Reshaping a minibinder for a bacterial DNA repair protein

The surface this binder covers is a long loop flanked by helices, a mix of exposed backbone, small residues and scattered hydrophobic and charged side chains. It belongs to a bacterial methylated-DNA--[protein]-cysteine S-methyltransferase. All structures and outcomes here come from computation, and none has been measured in an experiment.

The target sequence: MFVFETALGRCGVRWSEAGITEVVMPGSRGLATASLGDPAALPEAVRAGVAGIVALLAGERCDLCDIALDETGLDEFRRSVYAATRAVGPGATATYGEIARAIGAPTAARGVGAALGSNPFPIIVPCHRVLAADGALHGFSAPGGITTKRRMLEIECAPGFTQESLFG

The starting binder: SRFFRESLRRMEEFERRPPSEEELNRVYDEVYREFMRRMRELDRSGSPDAEEEAERLMREFNEFDKAALRVLDKIEEERRRRGQ

Modelled complex:
Amino acid sequence: MFVFETALGRCGVRWSEAGITEVVMPGSRGLATASLGDPAALPEAVRAGVAGIVALLAGERCDLCDIALDETGLDEFRRSVYAATRAVGPGATATYGEIARAIGAPTAARGVGAALGSNPFPIIVPCHRVLAADGALHGFSAPGGITTKRRMLEIECAPGFTQESLFG
Amino acid sequence: SRFFRESLRRMEEFERRPPSEEELNRVYDEVYREFMRRMRELDRSGSPDAEEEAERLMREFNEFDKAALRVLDKIEEERRRRGQ
């Protein structure tokens, strides 16, 4: 695992010859005790992916849709959900129902939520940009999901996640 | 259900006296894990009553989730006031 610093704290990535296999979010078990990695040892594609994550979380408009993911072992439904989710750019959001419609399964919003809740590639597959129709966040795959998801949306200046929209 | 009513009351208390982000996350994660556990159990049952119960459970969790968002709003509001 390669461990690196971001504006959200320490993240990690794992990879294979096919691409990134896992993104590990801050607060995940074992991450606080892991040593920071040496970026010189990374394959070029992985190094570019790490640089993109760092830039995005620092507030840059960095589209991560070109980062290679190793989806070996994922079923076709999950692959479809993740592909549709990757089309939601920084600063944008979509509903679970919109993702379900985009993949041709308009009644599958609950299944979309389950697939995104177990997303092995958070940030790269931007599950934080997918919301309930009424604005509810519906958790995140890492500990502290609601605050992490909220924070990422704020960094990206998504609709409804500015200071004016938070006054109540 | 009693569990989700009590969970909602915890968030209402948090609205009056906002906790740390760490405490909010801990409580939210606890409730989310119980919600997911019950949803998985209903999926395994396969009974006609399971679908209706799942819808009720989703509505209860959605109320909790909205309350947690209001708490998060208050935590952020307090942070900005202290930072100015």
């Amino acid at each position: 695992m390669f461990v690196f610093e971001t504006a959200l704290g320490r993240c990690g990535v794992r990879w294979s010859e096919a691409g990134i296999t896992e993104v590990v979010m801050p607060g995940s078990r074992g991450l606080a005790t892991a040593s920071l990695g040496d970026p010189a040892a990374l394959p070029e594609a992985v190094r570019a992916g790490v640089a993109g994550i760092v830039a995005l979380l620092a507030g840059e408009r960095c589209d991560l849709c070109d980062i290679a993911l190793d989806e070996t072992g994922l079923d076709e439904f999950r692959r479809s959900v993740y592909a549709a989710t990757r089309a939601v750019g920084p600063g944008a959001t979509a509903t679970y129902g919109e993702i379900a419609r985009a993949i041709g399964a308009p009644t599958a919003a609950r299944g979309v939520g389950a697939a995104l809740g177990s997303n092995p590639f958070p940030i790269i597959v931007p599950c934080h940009r997918v919301l309930a129709a009424d604005g509810a966040l519906h958790g995140f795959s890492a500990p502290g999901g609601i605050t992490t998801k909220r924070r990422m949306l704020e960094i990206e200046c998504a609709p409804g996640f500015t200071q004016e929209s938070l006054f109540g | 259900s009693r569990f989700f009513r009590e969970s909602l009351r915890r968030m209402e208390e948090f609205e009056r006296r906002p906790p740390s982000e760490e405490e909010l996350n801990r409580v939210y994660d606890e409730v989310y894990r119980e919600f997911m556990r019950r949803m998985r159990e209903l999926d395994r049952s396969g009974s006609p009553d399971a679908e209706e119960e799942a819808e009720r459970l989703m509505r209860e969790f959605n109320e909790f989730d909205k309350a947690a968002l209001r708490v998060l709003d208050k935590i952020e509001e307090e942070r900005r006031r202290r930072g100015q």

The binder has 84 residues, so every higher residue number below belongs to the target. Its second and third helices lie against the target loop around His138 and Gly139, reaching Arg110 on one side and Arg150 on the other. Each variant is made from the best design so far, called the parent.

Does predicted binding get better or worse with A68F and R80E? In the binder's third helix, Ala68 grazes target Ile146, while Arg80 has no lasting contact. It gets far worse, and the variant cannot be placed confidently on the target. A phenyl ring may not fit where alanine sits, though the charge reversal could also contribute.

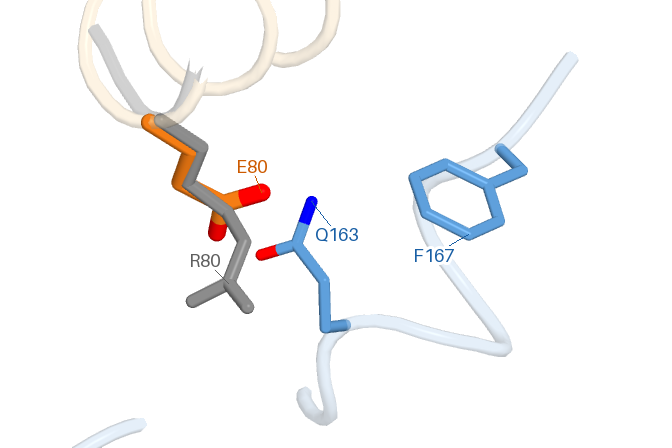
R80E near target Gln163 and Phe167, with the variant laid onto the parent's pose, the old side chain in gray, the new one in orange and target residues in blue. In every panel, a dashed line is a polar contact in that particular model; the text goes by what most predictions agree on, which may be fewer bonds.

How does a variant with E55D and M58W fare against the parent? Both sit in the third helix, where Glu55 has no steady partner and Met58 rests against target Arg110. It is predicted to fare far better and becomes the parent. Asp55 forms a salt bridge with Arg110, and Trp58 lies against target Tyr96, Arg110, Gly113 and His138. The broad indole probably covers surface that methionine cannot, while the shorter acid may position its charge better. This variant does not separate the two effects.

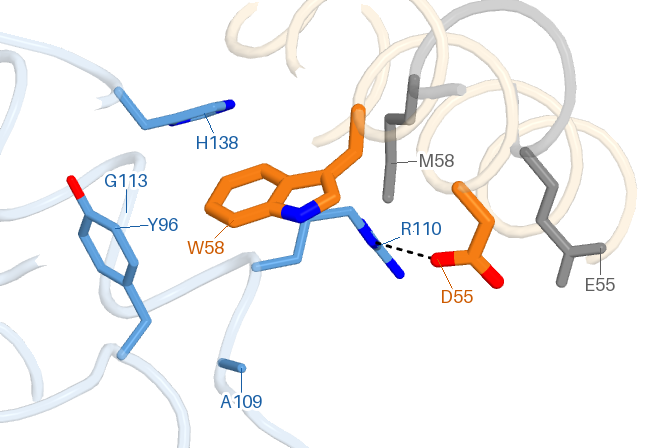
M58W and E55D with target Tyr96, Arg110, Gly113 and His138.

After D55N, D65R and L69I, is binding expected to go down? Binder Asp55 pairs with target Arg110, Asp65 hydrogen-bonds to the backbone of Leu137 and His138, and Leu69 leans on Leu137 and Ile146. Yes, predicted binding drops sharply, and no reliable complex emerges. Removing an acid beside Arg110 and pushing a long cation toward the loop are both plausible causes, and the branched isoleucine may add to them.

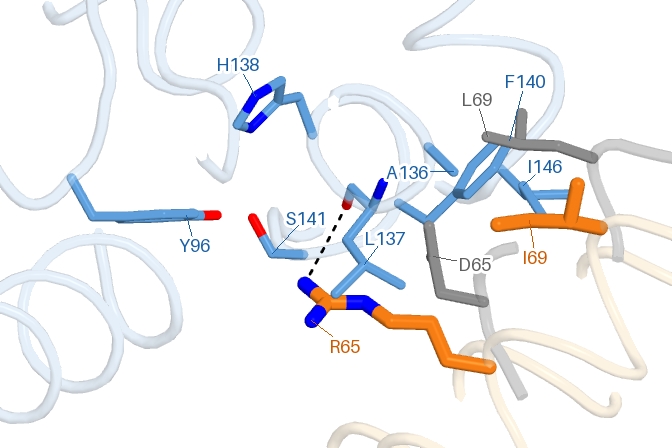
D65R and L69I with target Ala136, Leu137, His138 and Ile146.

If A54G, N62H and L69E were made, would modelled binding suffer? Along the third helix, Ala54 touches target Arg110, Asn62 meets Ala136 and hydrogen-bonds to His138, and Leu69 covers Leu137 and Ile146. No, binding is predicted to improve, and all three are carried forward. His62 hydrogen-bonds to target Asp134 and rests on His138, while Gly54 only skims Arg110. Glu69 keeps leucine's contacts, adds Ala136 and bonds to the Leu137 backbone. The gain may come from side chains that offer the loop both packing and polar partners.

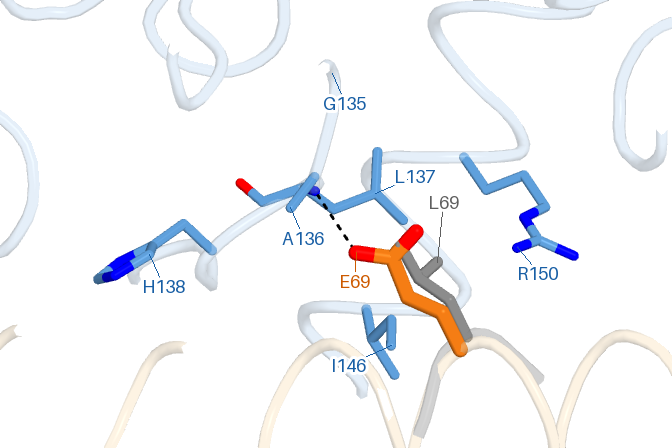
L69E with target Ala136, Leu137, Ile146 and Arg150.

Is a variant with M36Y, F61N and G83A predicted to be the better binder? Met36 in the second helix lies on target Ala114 and Gly117, Phe61 in the third lies on His138, and Gly83 in the tail has no steady contact. No, it is predicted to be worse. Tyr36 keeps methionine's contacts and bonds to the target's Gly113 backbone, but Asn61 hardly reaches His138 and binder Phe35 loses it. Thinner aromatic cover on that histidine may be the cost, as may the bulk at position 36.

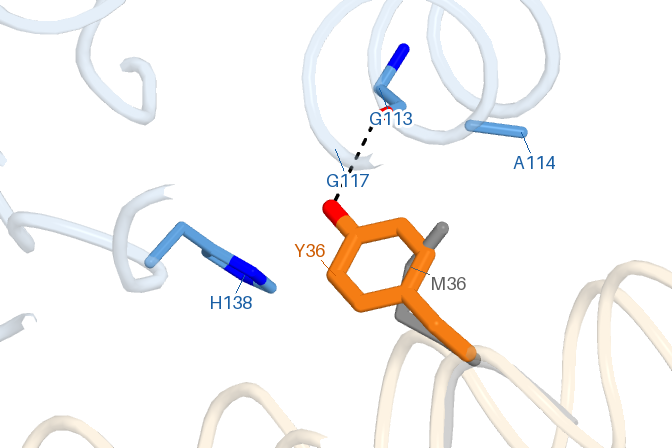
M36Y with target Gly113, Ala114, Gly117 and His138.

Is the Y28P variant predicted to bind more tightly or more loosely than the parent? Tyr28, in the second helix, sits against target Gly139 and Ile146 and hydrogen-bonds to the Gly139 backbone. Predicted binding is much looser, with no dependable placement. Proline offers neither the aromatic ring nor the hydroxyl, and it probably distorts the helix too.

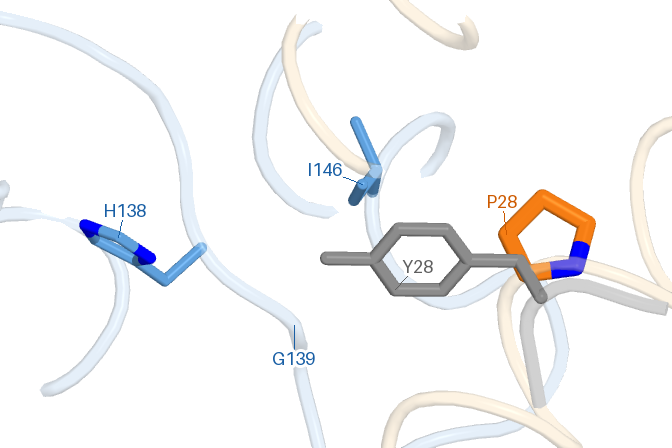
Y28P with target His138, Gly139 and Ile146.

Does computed binding get worse or better with D65G? Binder Asp65 touches target His138 and hydrogen-bonds to its backbone. Most likely neither: predicted binding is about the same, and the parent stays. Gly65 just brushes target Ile146, while binder Tyr28 moves its hydrogen bond from the Gly139 backbone to that of His138. This rearrangement may compensate for the missing aspartate.

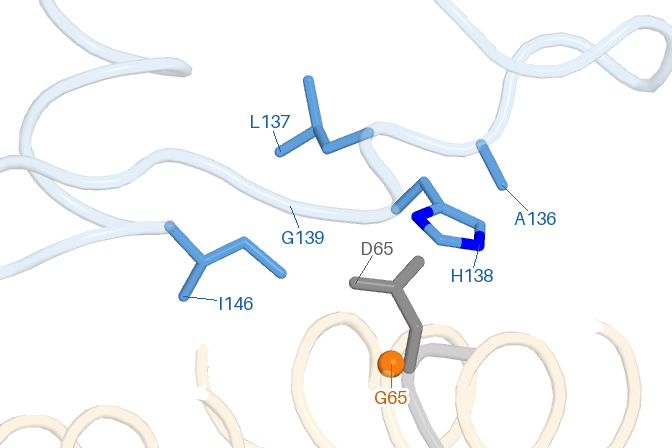
D65G with target Leu137, His138, Gly139 and Ile146.

How does the combination of D29Q, F61Y and E76Y fare? Asp29 in the second helix touches target Pro143 and bonds to the backbone of Gly144 and Gly145. In the third, Phe61 rests on His138 and Glu76 skims Arg150. It fares far worse in the prediction, which finds no convincing bound arrangement. A short carboxylate suits the exposed backbone amides at the start of a helix, so losing Asp29 is a reasonable suspect, but either tyrosine could share the blame.

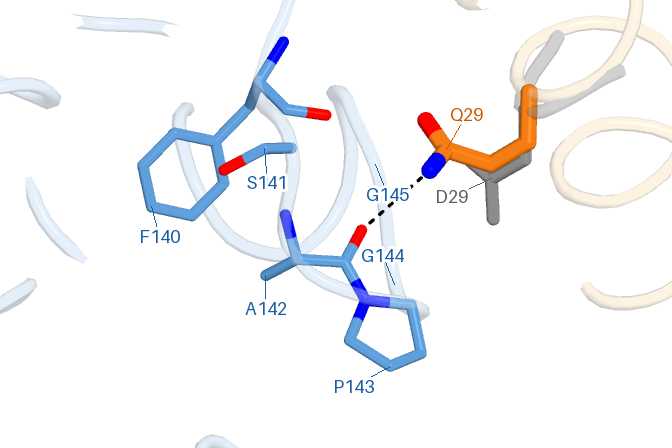
D29Q with the target stretch from Phe140 to Gly145.

Is binding expected to fall after K66Q and L72F? In the third helix, Lys66 lightly touches target Asp134 and Ala136, and Leu72 lies against Arg150. Yes, predicted binding falls a long way. Yet Gln66 hydrogen-bonds to Asp134 and Phe72 meets both Thr147 and Arg150, so the contacts do not explain the loss.

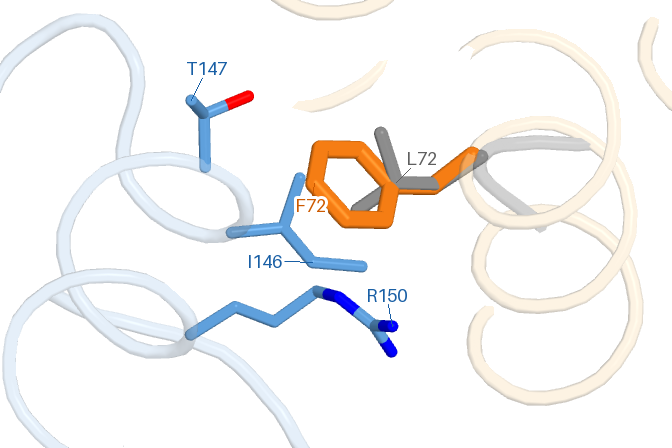
L72F with target Ile146, Thr147 and Arg150.

Would predicted binding suffer with G83A alone? Gly83, in the binder's tail, has no lasting contact with the target. No, it is expected to hold steady, and the parent is kept. Ala83 finds no partner either, which suggests that the earlier loss with M36Y, F61N and G83A arises at position 36, position 61 or both.

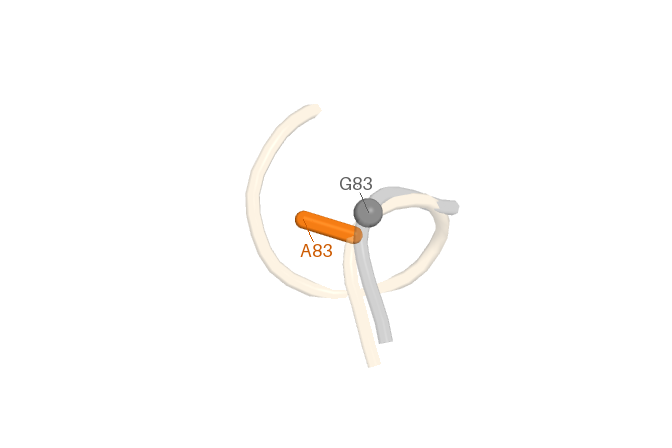
G83A, with no target residue close enough to be drawn.

Do M36T and L72Q make a better predicted binder? Binder Met36 covers target Ala114 and Gly117, and Leu72 leans on Arg150. No, they make a worse one. Gln72 touches Ile146 and hydrogen-bonds to Arg150, but Thr36 has no steady hold on the target. Threonine is probably too short to reach the target helix, and the new bond at position 72 does not rescue the pair.

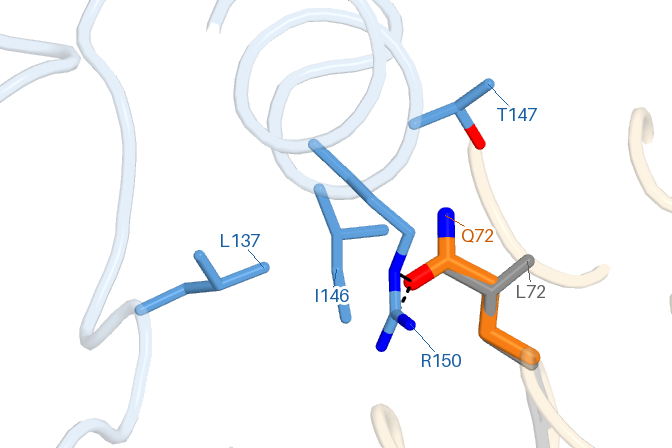
L72Q with target Leu137, Ile146, Thr147 and Arg150.

Is modelled binding tighter or looser with N25T, E51G and L72V? Asn25 in the second helix touches target Gly144 and hydrogen-bonds to Thr147. In the third, Glu51 forms a salt bridge with Arg110 and Leu72 meets Arg150. Predicted binding is far looser, and the binder's position becomes uncertain. Shorter side chains may give up contacts at both ends of the site, and all three replacements are relatively poor helix formers.

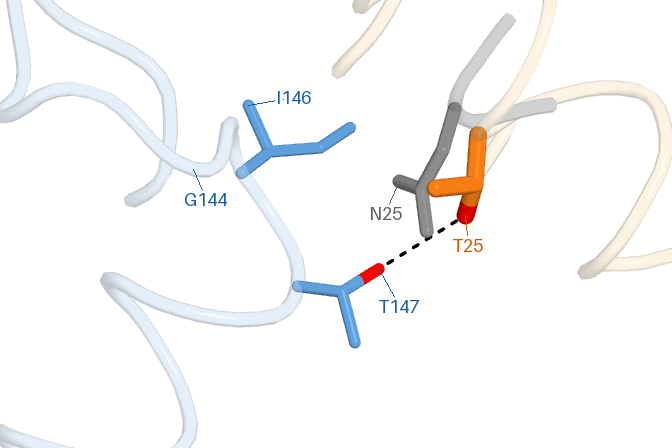
N25T with target Gly144, Ile146 and Thr147.

What happens to predicted binding with the D55K variant? The parent's Asp55 forms a salt bridge with target Arg110. Binding is predicted to get far worse, and no trustworthy complex results. The likely reason is that lysine turns an attraction into a repulsion between two positive charges.

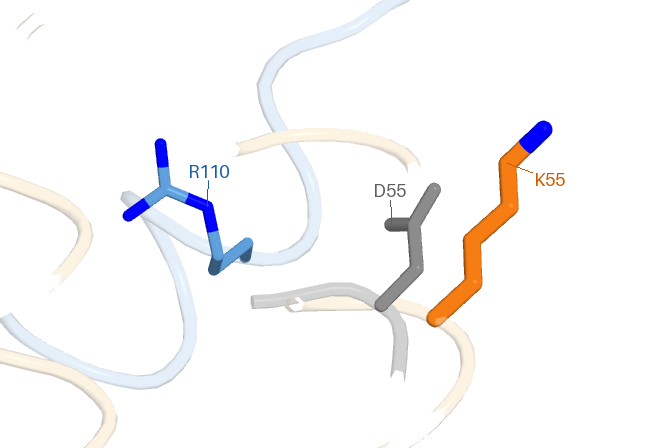
D55K with target Arg110.

How does a variant with Y32A and F61Q compare with the parent? Tyr32 in the second helix lies over target Gly139 and Phe140, and binder Phe61 touches His138. It is predicted to fare worse. Gln61 reaches His138 and Phe140, but Ala32 loses touch with the target and binder Asp65 loses its bond to the His138 backbone. Taking two aromatic rings off the loop probably leaves it less well covered.

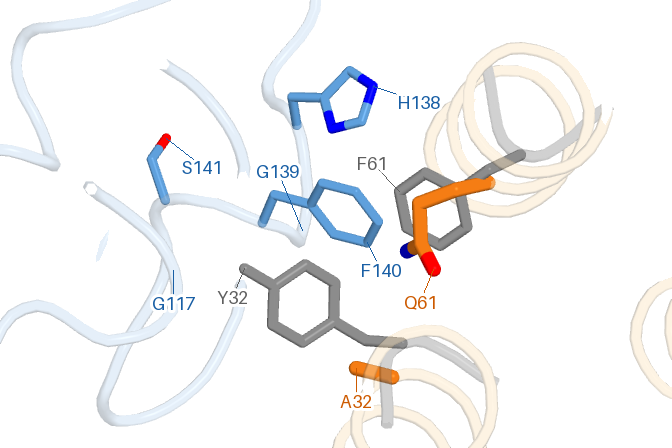
F61Q and Y32A with target His138, Gly139 and Phe140.

Is binding expected to go down after R59E? Arg59 sits in the third helix without a steady target contact. No, predicted binding goes up, and this variant becomes the parent. Glu59 has no direct partner either, although binder Phe61 now also meets target Gly139. The contacts explain little here. Extra negative charge may suit the target's Arg110 region from a distance, or may subtly adjust the binder's helix.

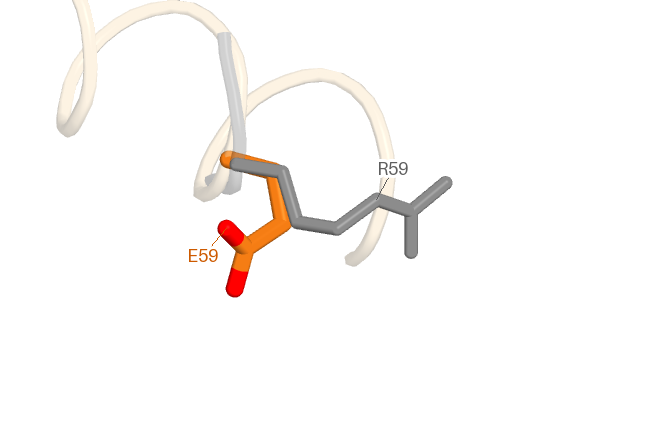
R59E, with no target residue near enough to be drawn.

If W58F were made, would modelled binding suffer? Binder Trp58 spans target Tyr96, Arg110, Gly113 and His138. Yes, predicted binding suffers badly. Phe58 keeps Arg110 and His138 but loses Tyr96 and Gly113, and binder Phe61 lets go of Gly139. Being aromatic is apparently not enough for a patch that takes the full breadth of an indole.

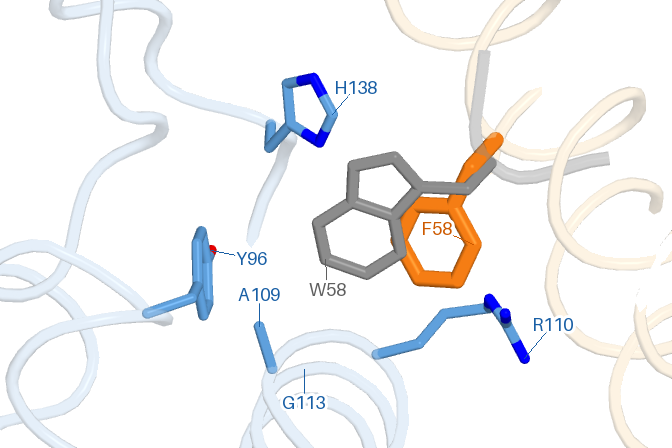
W58F with target Tyr96, Arg110, Gly113 and His138.

Is the M36F variant predicted to be the better binder? Binder Met36 rests on target Ala114 and Gly117. No, it is predicted to be worse. Phe36 touches the same residues, so the contacts give no reason. Together with the tyrosine and threonine variants, this suggests that the spot prefers a long, flexible side chain to a rigid ring or a short branch.

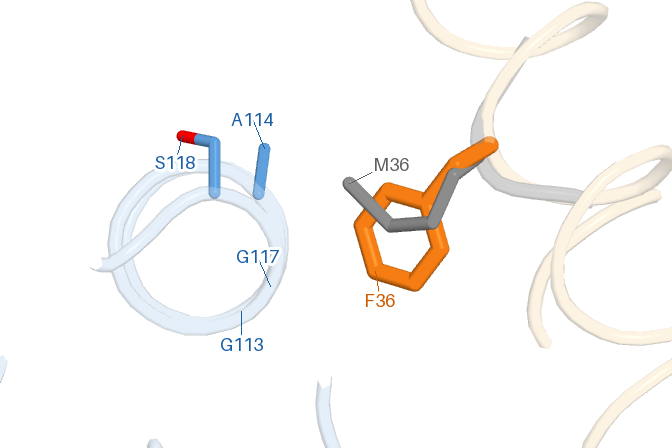
M36F with target Gly113, Ala114, Gly117 and Ser118.

The best design overall carries A54G, E55D, M58W, R59E, N62H and L69E. It is predicted to bind far better than the starting binder, and its interface is modelled with confidence.

Its sequence: SRFFRESLRRMEEFERRPPSEEELNRVYDEVYREFMRRMRELDRSGSPDAEEEGDRLWEEFHEFDKAAERVLDKIEEERRRRGQ

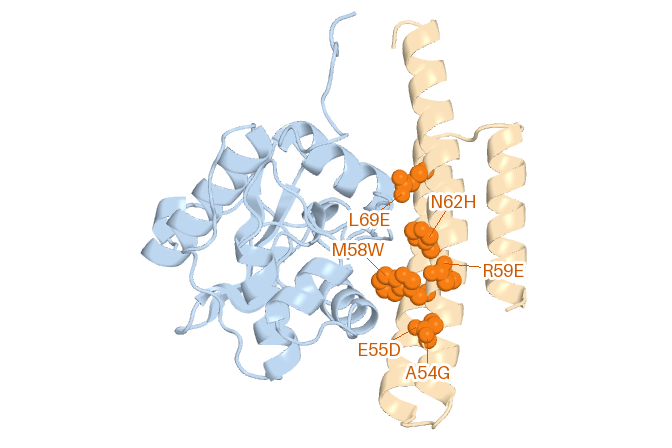
The whole final complex, with the target in pale blue, the binder in pale orange and side chains that differ from the start as orange spheres.

For this target, the predictions favor a tryptophan at binder position 58, spanning target Tyr96, Arg110, Gly113 and His138. They favor acids around it: Glu51 and Asp55 pair with Arg110, and Glu59 helps without direct contact. Along the target loop, the preferred design has aromatic rings at binder positions 28, 32 and 61, with hydrogen bonds from Asn25, Asp29, His62 and Glu69 to the loop and the helix that follows. Flexible Met36 suits the small target residues Ala114 and Gly117, while Leu72 and Asp73 meet Arg150. Many of these preferences rest on grouped substitutions or modelled contacts alone, so they are less certain than those at 28, 36, 55, 58 and 59.

Position 65 tolerates glycine, and position 83 tolerates alanine. The predictions argue against a positive charge at 55, a smaller ring at 58, proline at 28, a ring at 36, and stripping aromatic cover from the target loop.